User: How can a small helical protein grip a site rich in arginine, threonine and histidine, where polar groups must trade water for new partners? The target is a tetracycline repressor-like C-terminal group 31 domain-containing protein from Actinomycetes, and the minibinder has 83 residues.

Target sequence: MPAHDTPAGSAAGPPAGSRAALVADTAIALLAERGLRGLTHRAVDEAAGLPPGSTSNHARTRAALLEATVQRLAVREGRALLPAHHGAGPDGLPSPSGPEELAELLASALHRHLTGDRGLLVARYELALEATRRPELRAPYDRTGTDSFAGPLAGMLRSAGSPDPARHALVLLSWCEGILFTCTAGLFHDTVPSEDELRTDLREMLHGMLRAPTAPGPGDDPA

Starting binder: SMEAEVNDLVERAVESPEPPAAAAKHLKKLLASIPDPEKRRKAASFFLDEIRGYFTPRELREFAKEADPEDLKLLMEIARERA

Structure prediction before any mutation:
């Protein structure tokens, strides 16, 4: 196709879906580089090489732009967590058979997040904090977190033998989020744990979780 | 379009050294340029939504102090209708 991206060209820009991805990916980069205040329709047009007004035509309001960014983040993070491959289970998710296989899947996913586009994590933290102050962002942010992370994690925990997948997903997701934040923005921000280190930690946790339930026992008092 | 024009005005204000004062000035000019009351109200409503996406509560309070009294009255009417 003769793609004339000049202002005088008669050809329309990329298809709407293709432009939506370009706008949202540009917004992610701007959030990572400049923070939430630096994300504007003007800045996206300039950084993406789009004609002025292009982003406003696509995402009419700041709320719409932020929501599109949240949704795109979830897609890109989901690709890192669950790379496309054959042999997925009935719902398209991996079906780990036990704690060892789940530990390997999660260690690989965490390591990919930490060694991949670090800007994805920085942008997500900007949006997470803003969601605490912006009601219009609260629900879209929570929905993507549930659909892209908590739900799939609970499913994999169920496959791995968890007797309480929802509770275990909360605990395990909390730990994973702690590692991602600590190694991106927190105390160890210059540190990337090796996949083997992550696997060891996850293996220890999962073997503790996926053993017999920790229901109150009659003999847990100090002797 | 009206949305693109408002976005441009709001974003220029956000980029300025004193965003609340700049936003107040931009709103006054915008609304003065729109003689039709229904279109003016629509533009004001959209402007309000967009500055809420950028401004902290402190900046919104400063914007209200800087705003032209007639503009503020209109914005307060719009805000009440949403409550």
């Amino acid at each position: 196709m003769p793609a004339h991206d000049t202002p005088a060209g008669s050809a329309a820009g990329p298809p709407a879906g293709s432009r939506a991805a370009l706008v949202a990916d540009t917004a992610i980069a701007l959030l990572a580089e400049r923070g939430l205040r630096g994300l504007t329709h003007r800045a996206v047009d300039e950084a993406a090489g789009l004609p002025p007004g292009s982003t406003s035509n696509h995402a009419r309001t700041r709320a719409a732009l932020l929501e599109a960014t949240v949704q795109r983040l979830a897609v890109r993070e989901g690709r890192a967590l669950l790379p496309a491959h054959h042999g997925a289970g009935p719902d398209g998710l991996p079906s780990p058979s036990g704690p060892e296989e789940l530990a390997e899947l999660l260690a690989s996913a965490l390591h990919r997040h930490l060694t991949g586009d670090r800007g994805l994590l920085v942008a997500r933290y900007e949006l997470a904090l803003e969601a605490t102050r912006r009601p219009e962002l609260r629900a879209p942010y929570d929905r993507t977190g549930t659909d892209s992370f908590a739900g799939p994690l609970a499913g994999m925990l169920r496959s791995a033998g968890s007797p309480d997948p929802a509770r275990h997903a909360l605990v395990l997701l909390s730990w994973c989020e702690g590692i991602l934040f600590t190694c991106t923005a927190g105390l160890f921000h210059d540190t990337v744990p090796s996949e083997d280190e992550l696997r060891t930690d996850l293996r220890e946790m999962l073997h503790g979780m996926l053993r017999a339930p920790t229901a109150p026992g009659p003999g847990d008092d100090p002797a | 379009s009206m949305e693109a024009e408002v976005n441009d005005l709001v974003e220029r204000a956000v980029e300025s050294p004193e965003p609340p004062a700049a936003a107040a000035k931009h709103l006054k000019k915008l609304l003065a340029s729109i003689p039709d009351p229904e279109k003016r109200r629509k533009a004001a409503s959209f402007f309000l939504d967009e500055i809420r996406g950028y401004f902290t509560p402190r900046e919104l309070r400063e914007f209200a102090k800087e705003a032209d009294p007639e503009d503020l009255k209109l914005l307060m009417e719009i805000a009440r209708e949403r409550a």

Expert: Such a site calls for matching charge, shape and hydrogen bonds together. The starting binder lays helix 1 along the target's Thr40, His41 and Arg42, and helix 3 along target residues Arg60 to Arg62. All structures and binding outcomes here are computed predictions, with no assay behind them.

User: What happens with Y54F/E59Y?

Expert: Computed binding goes down sharply. Binder Tyr54, in helix 3, rests against target Thr40 and hydrogen-bonds to Arg62, while Glu59 in binder helix 4 forms a salt bridge with target Arg37. The variant has no reliable placement, and the missing hydroxyl, the missing charge or both could be responsible. The starting design remains our reference for comparison.

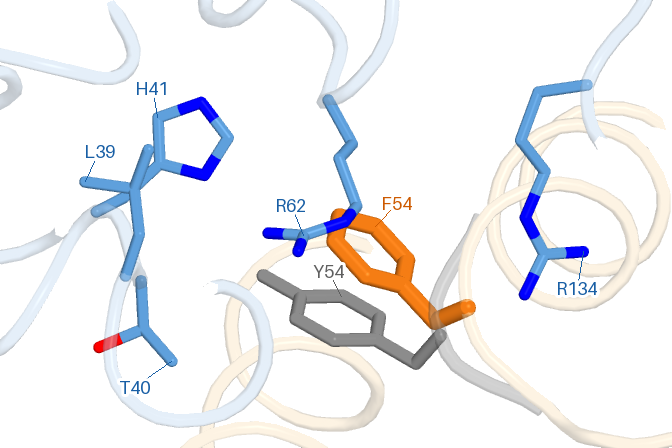
Y54F is overlaid on the earlier pose near target Thr40, His41 and Arg62, with the old side chain gray, the new one orange and target residues blue. Each close-up shows one of several predicted models, with close polar atoms joined by dashes; some don't hold up in repeat predictions, and the text doesn't count them.

User: And P19Q/E50A?

Expert: This variant is predicted to bind far worse. Pro19 in binder helix 2 only grazes target Arg37, but Glu50 in helix 3 meets target Thr61 and hydrogen-bonds to the Arg62 backbone. Alanine's side chain cannot make that bond, though replacing proline might also alter the binder's shape.

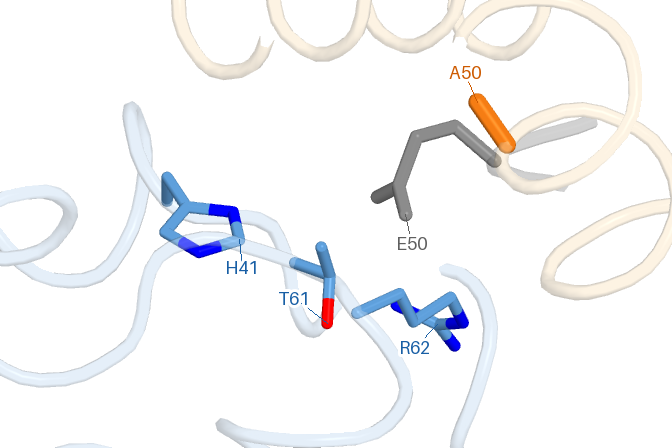
E50A is shown with target His41, Thr61 and Arg62.

User: How does E18N/G53E fare?

Expert: The calculation strongly disfavors it. The binder's loop residue Glu18 has no lasting partner on the target, whereas its Gly53, in helix 3, bonds through its backbone to target Arg62. Glutamate may be too bulky there despite the nearby positive charge, but its effect is not isolated.

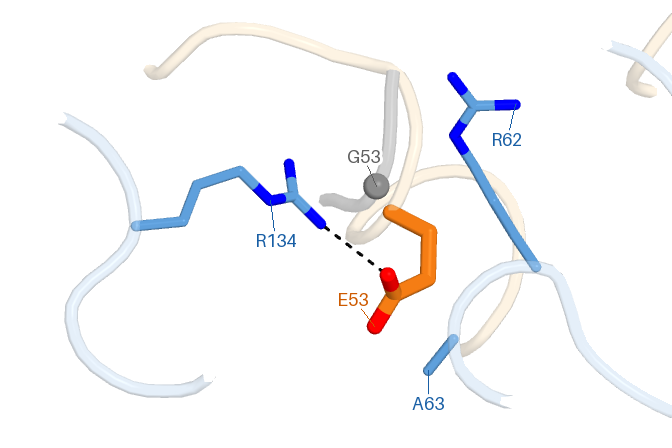
G53E appears beside target Arg62, Ala63 and Arg134.

User: What about V14Y?

Expert: The modelled interface improves, and this variant becomes the reference. In binder helix 1, Val14 contacts target Arg37; tyrosine reaches Thr40 as well, plausibly because its ring offers a broader surface. New hydrogen bonds join binder Glu15 to target Thr40 and binder Tyr54 to target His41. In exchange, binder Glu3 loses its salt bridge to target Arg60, and binder Asn7 its bonds to target Ser56 and the Arg60 backbone.

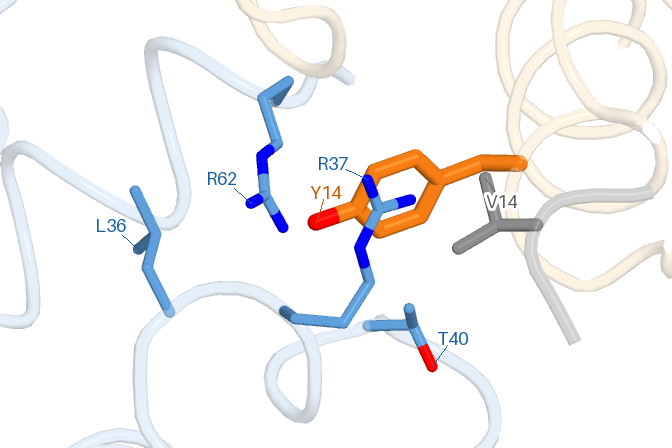
V14Y is shown among target Leu36, Arg37, Thr40 and Arg62.

User: What does E11F do?

Expert: Predicted binding falls steeply. Glu11, in binder helix 1, hydrogen-bonds to the target backbone at His41 and Arg42, and to the His41 side chain. Phenylalanine cannot stand in for those oxygen acceptors, which probably explains why no convincing bound arrangement emerges.

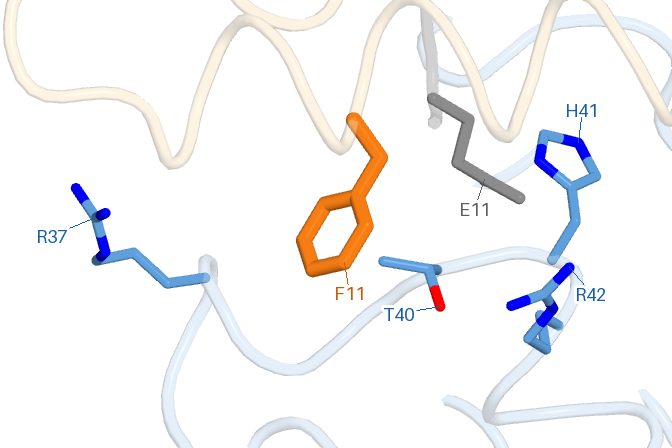
E11F is drawn with target Thr40, His41 and Arg42.

User: And Y14L?

Expert: The modelled interface deteriorates markedly. Where binder Tyr14 lies against target Arg37 and Thr40, leucine only brushes them, and binder Glu15 loses its hold on Thr40. Hydrophobic character alone seems insufficient here.

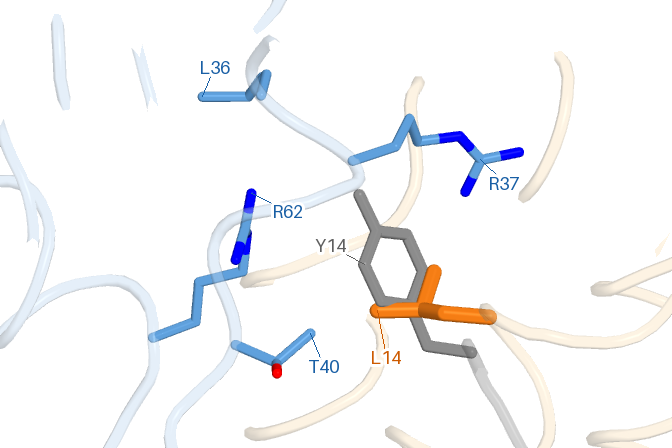
Y14L appears with target Arg37, Thr40 and Arg62.

User: What comes of N7D/F55M?

Expert: It is heavily disfavored by the calculation. Asn7 in binder helix 1 now only skims target His41 and Arg60 through Arg62, and the binder's loop residue Phe55 hardly reaches target Arg134. These faint contacts do not explain so large a loss.

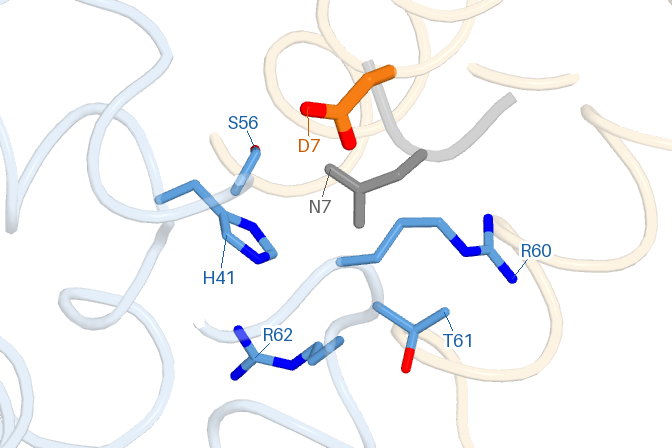
N7D is shown near target His41, Ser56 and Arg60.

User: How about A4V/E50R?

Expert: Computed binding goes up, and both substitutions enter the reference. In binder helix 1, Ala4 grazes target Ser56 and Arg60, whereas Val4 settles against the target's Pro52 and Gly53. Binder Arg50 exchanges glutamate's contacts for hydrogen bonds to target His41, Ser56 and the Arg60 backbone. Its reach and donor groups may suit this spot despite the positive surroundings, though valine could share the credit.

Binder Tyr14 also gains a bond to target Arg62, while binder Gly53 loses one, and binder Glu11 releases its bond to the target's His41 side chain.

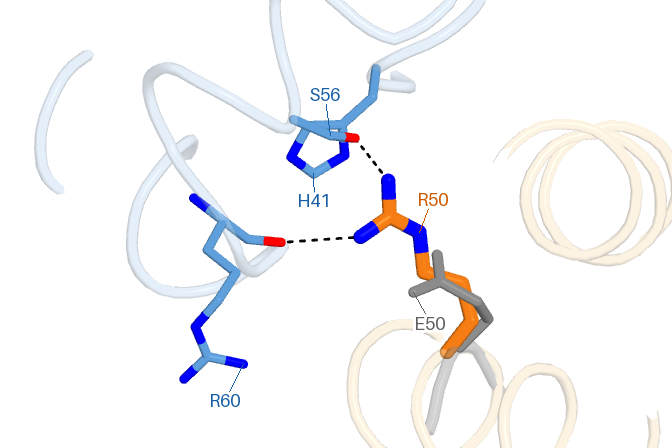
E50R is shown with target His41, Ser56 and Arg60, the old binder overlaid on the new pose.

User: What is the result of Y14M/E15H?

Expert: The variant is predicted to bind much worse, and its pose shifts. Binder Met14 touches target Arg37 and Thr40 but lacks tyrosine's bond to Arg62. Binder His15 finds no steady partner, where Glu15 has a hydrogen bond to target Thr40 and a salt bridge to Arg42. Binder Glu11 also lets go of the target backbone, and new contacts elsewhere apparently fail to compensate.

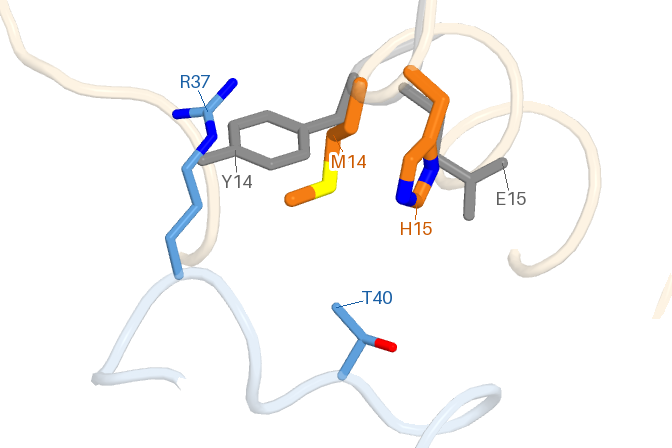
Y14M/E15H appears near target Arg37 and Thr40, the old binder overlaid on the new pose.

User: And R12Y/F55D?

Expert: Computed binding drops greatly. Arg12, in binder helix 1, leans on target Arg42 despite their like charges, and binder Phe55 lies at the edge of target Arg134. Charge alone would argue for both substitutions, so lost packing or a disturbed binder loop may matter more.

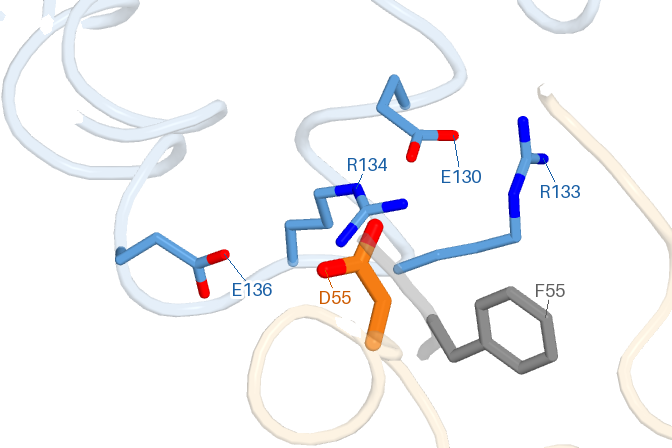
F55D is overlaid on the earlier pose beside target Glu130, Arg133, Arg134 and Glu136.

User: What happens with Y14R/S16D?

Expert: The calculation disfavors this pair by a wide margin. Binder Tyr14 sits against target Arg37 and Arg62, where another arginine could be repelled. The binder's loop residue Ser16 bonds to target Arg37 through its backbone, which aspartate might reposition.

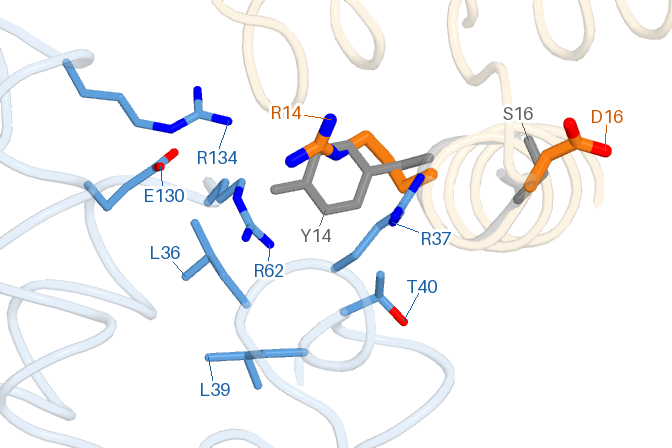
Y14R/S16D is overlaid on the earlier pose near target Arg37, Thr40 and Arg62.

User: What if Y14V restores the original residue?

Expert: Predicted binding is far weaker, with no dependable docking position. Valine has neither the ring that spans target Arg37 and Arg62 nor a hydroxyl for hydrogen bonding. This lone substitution suggests that the reference relies heavily on its Tyr14.

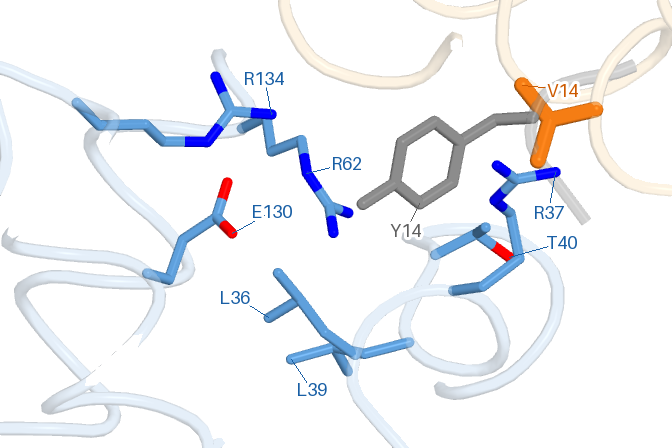
Y14V is drawn among target Arg37, Thr40, Arg62 and Arg134.

User: How does E11D/G53S compare?

Expert: It is predicted to bind better and becomes the reference. Binder Asp11 keeps the bonds to the target's His41 and Arg42 backbone using a shorter, less flexible side chain. Binder Ser53 nestles against target Thr61 and bonds to the Arg62 backbone, where glycine makes only glancing contact. Either could supply the gain.

The binder's Thr56 also meets target Arg134. Meanwhile, binder Asp8 trades its salt bridge with target Arg42 for simple contact, and binder Arg50 loses its bond to the target's Arg60 backbone.

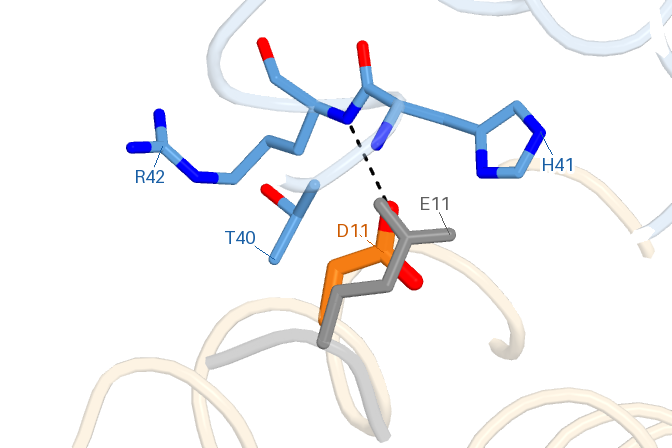
E11D is shown with target Thr40, His41 and Arg42.

User: And D8K/E15Q?

Expert: Computed binding goes far down. Both acids in binder helix 1 face target Arg42, with Glu15 supplying a salt bridge. Neutralizing one and reversing the other probably makes this face too positive.

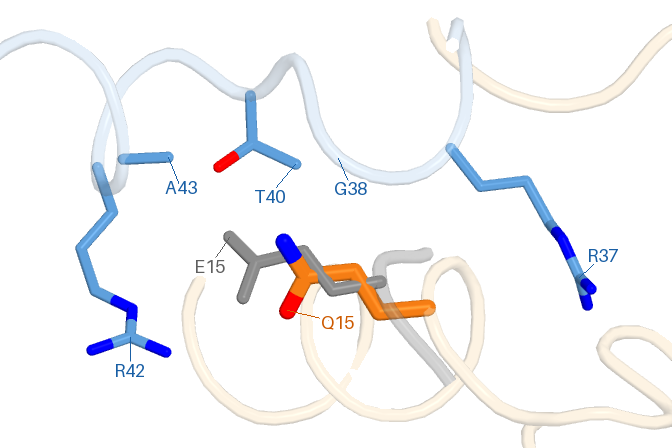
E15Q appears beside target Arg37, Thr40 and Arg42.

User: What about R12Y/F55E?

Expert: This variant is strongly disfavored by the calculation. It replaces binder Arg12, still resting against target Arg42, and puts a longer acid in the loop near target Arg134. As with R12Y/F55D, no trustworthy complex emerges, and the contacts cannot tell which substitution is responsible.

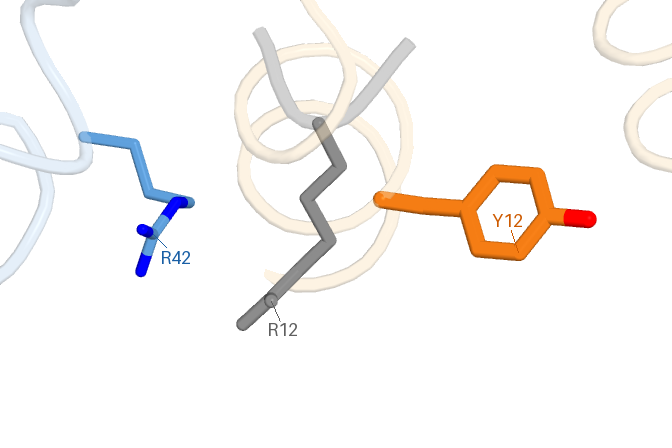
R12Y is overlaid on the earlier pose next to target Arg42.

User: What does Y14Q/Y54Q give?

Expert: The modelled interface deteriorates severely. In the reference, binder Tyr14 hydrogen-bonds to target Arg62 and Arg134, and binder Tyr54 to the side chain and backbone of target His41. Both rings press against target Thr40 and Arg62. Glutamine can form hydrogen bonds but presumably cannot replace those rigid, flat surfaces.

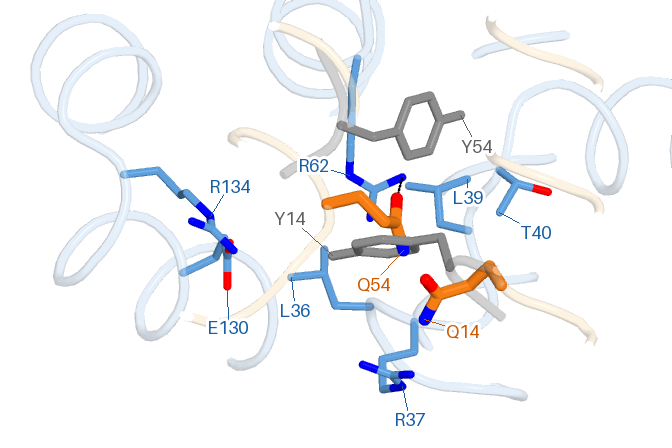
Y14Q/Y54Q is shown with target Arg37, Thr40, Arg62 and Arg134.

User: And Y14R/Y54F?

Expert: It is predicted to bind far worse. Binder Arg14 would bring positive charge among the target's arginines, while binder Phe54 keeps the ring but loses the hydroxyl that engages target His41. Either could be costly, and the reference stands.

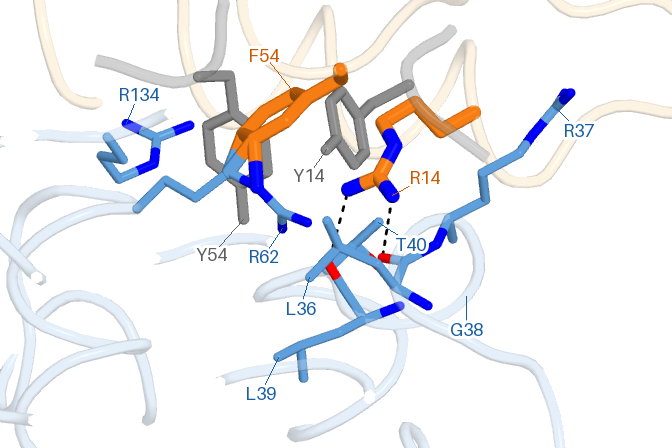
Y14R/Y54F is drawn near target Arg37, Thr40, Arg62 and Arg134.

User: Which design comes out best overall?

Expert: The one carrying A4V/E11D/V14Y/E50R/G53S. It is predicted to bind far better than the start, and its interface is modelled with confidence.

Final binder: SMEVEVNDLVDRAYESPEPPAAAAKHLKKLLASIPDPEKRRKAASFFLDRIRSYFTPRELREFAKEADPEDLKLLMEIARERA

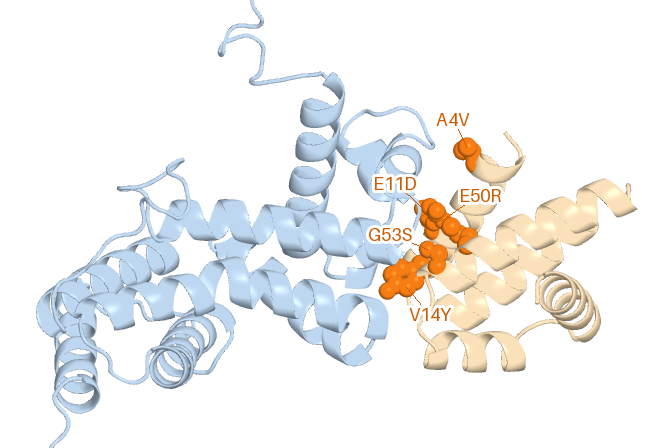
The final complex shows the target in pale blue and the binder in pale orange, with side chains that differ from the start as orange spheres.

User: So what does this target want from a binder?

Expert: The predictions favor tyrosines at binder positions 14 and 54, offering rings and hydroxyls around target Thr40, His41 and Arg62. The evidence is firmest at 14, where single substitutions isolate the effect. They also favor an acid at binder position 11 for the target backbone at His41 and Arg42, and glutamate at 15 for target Thr40 and Arg42. Paired substitutions support the binder's small hydrophobic Val4, long hydrogen-bond donor Arg50 and compact polar Ser53.

The calculation disfavors aliphatic replacements at binder position 14 and phenylalanine at 11. With less certain attribution, it argues against positive charge at 8 or 14, losing the hydroxyl at 54, and replacing binder Arg12 and Phe55 together. Adding acids simply because the target is rich in arginine finds no support: the favored polar side chains have particular partners within reach.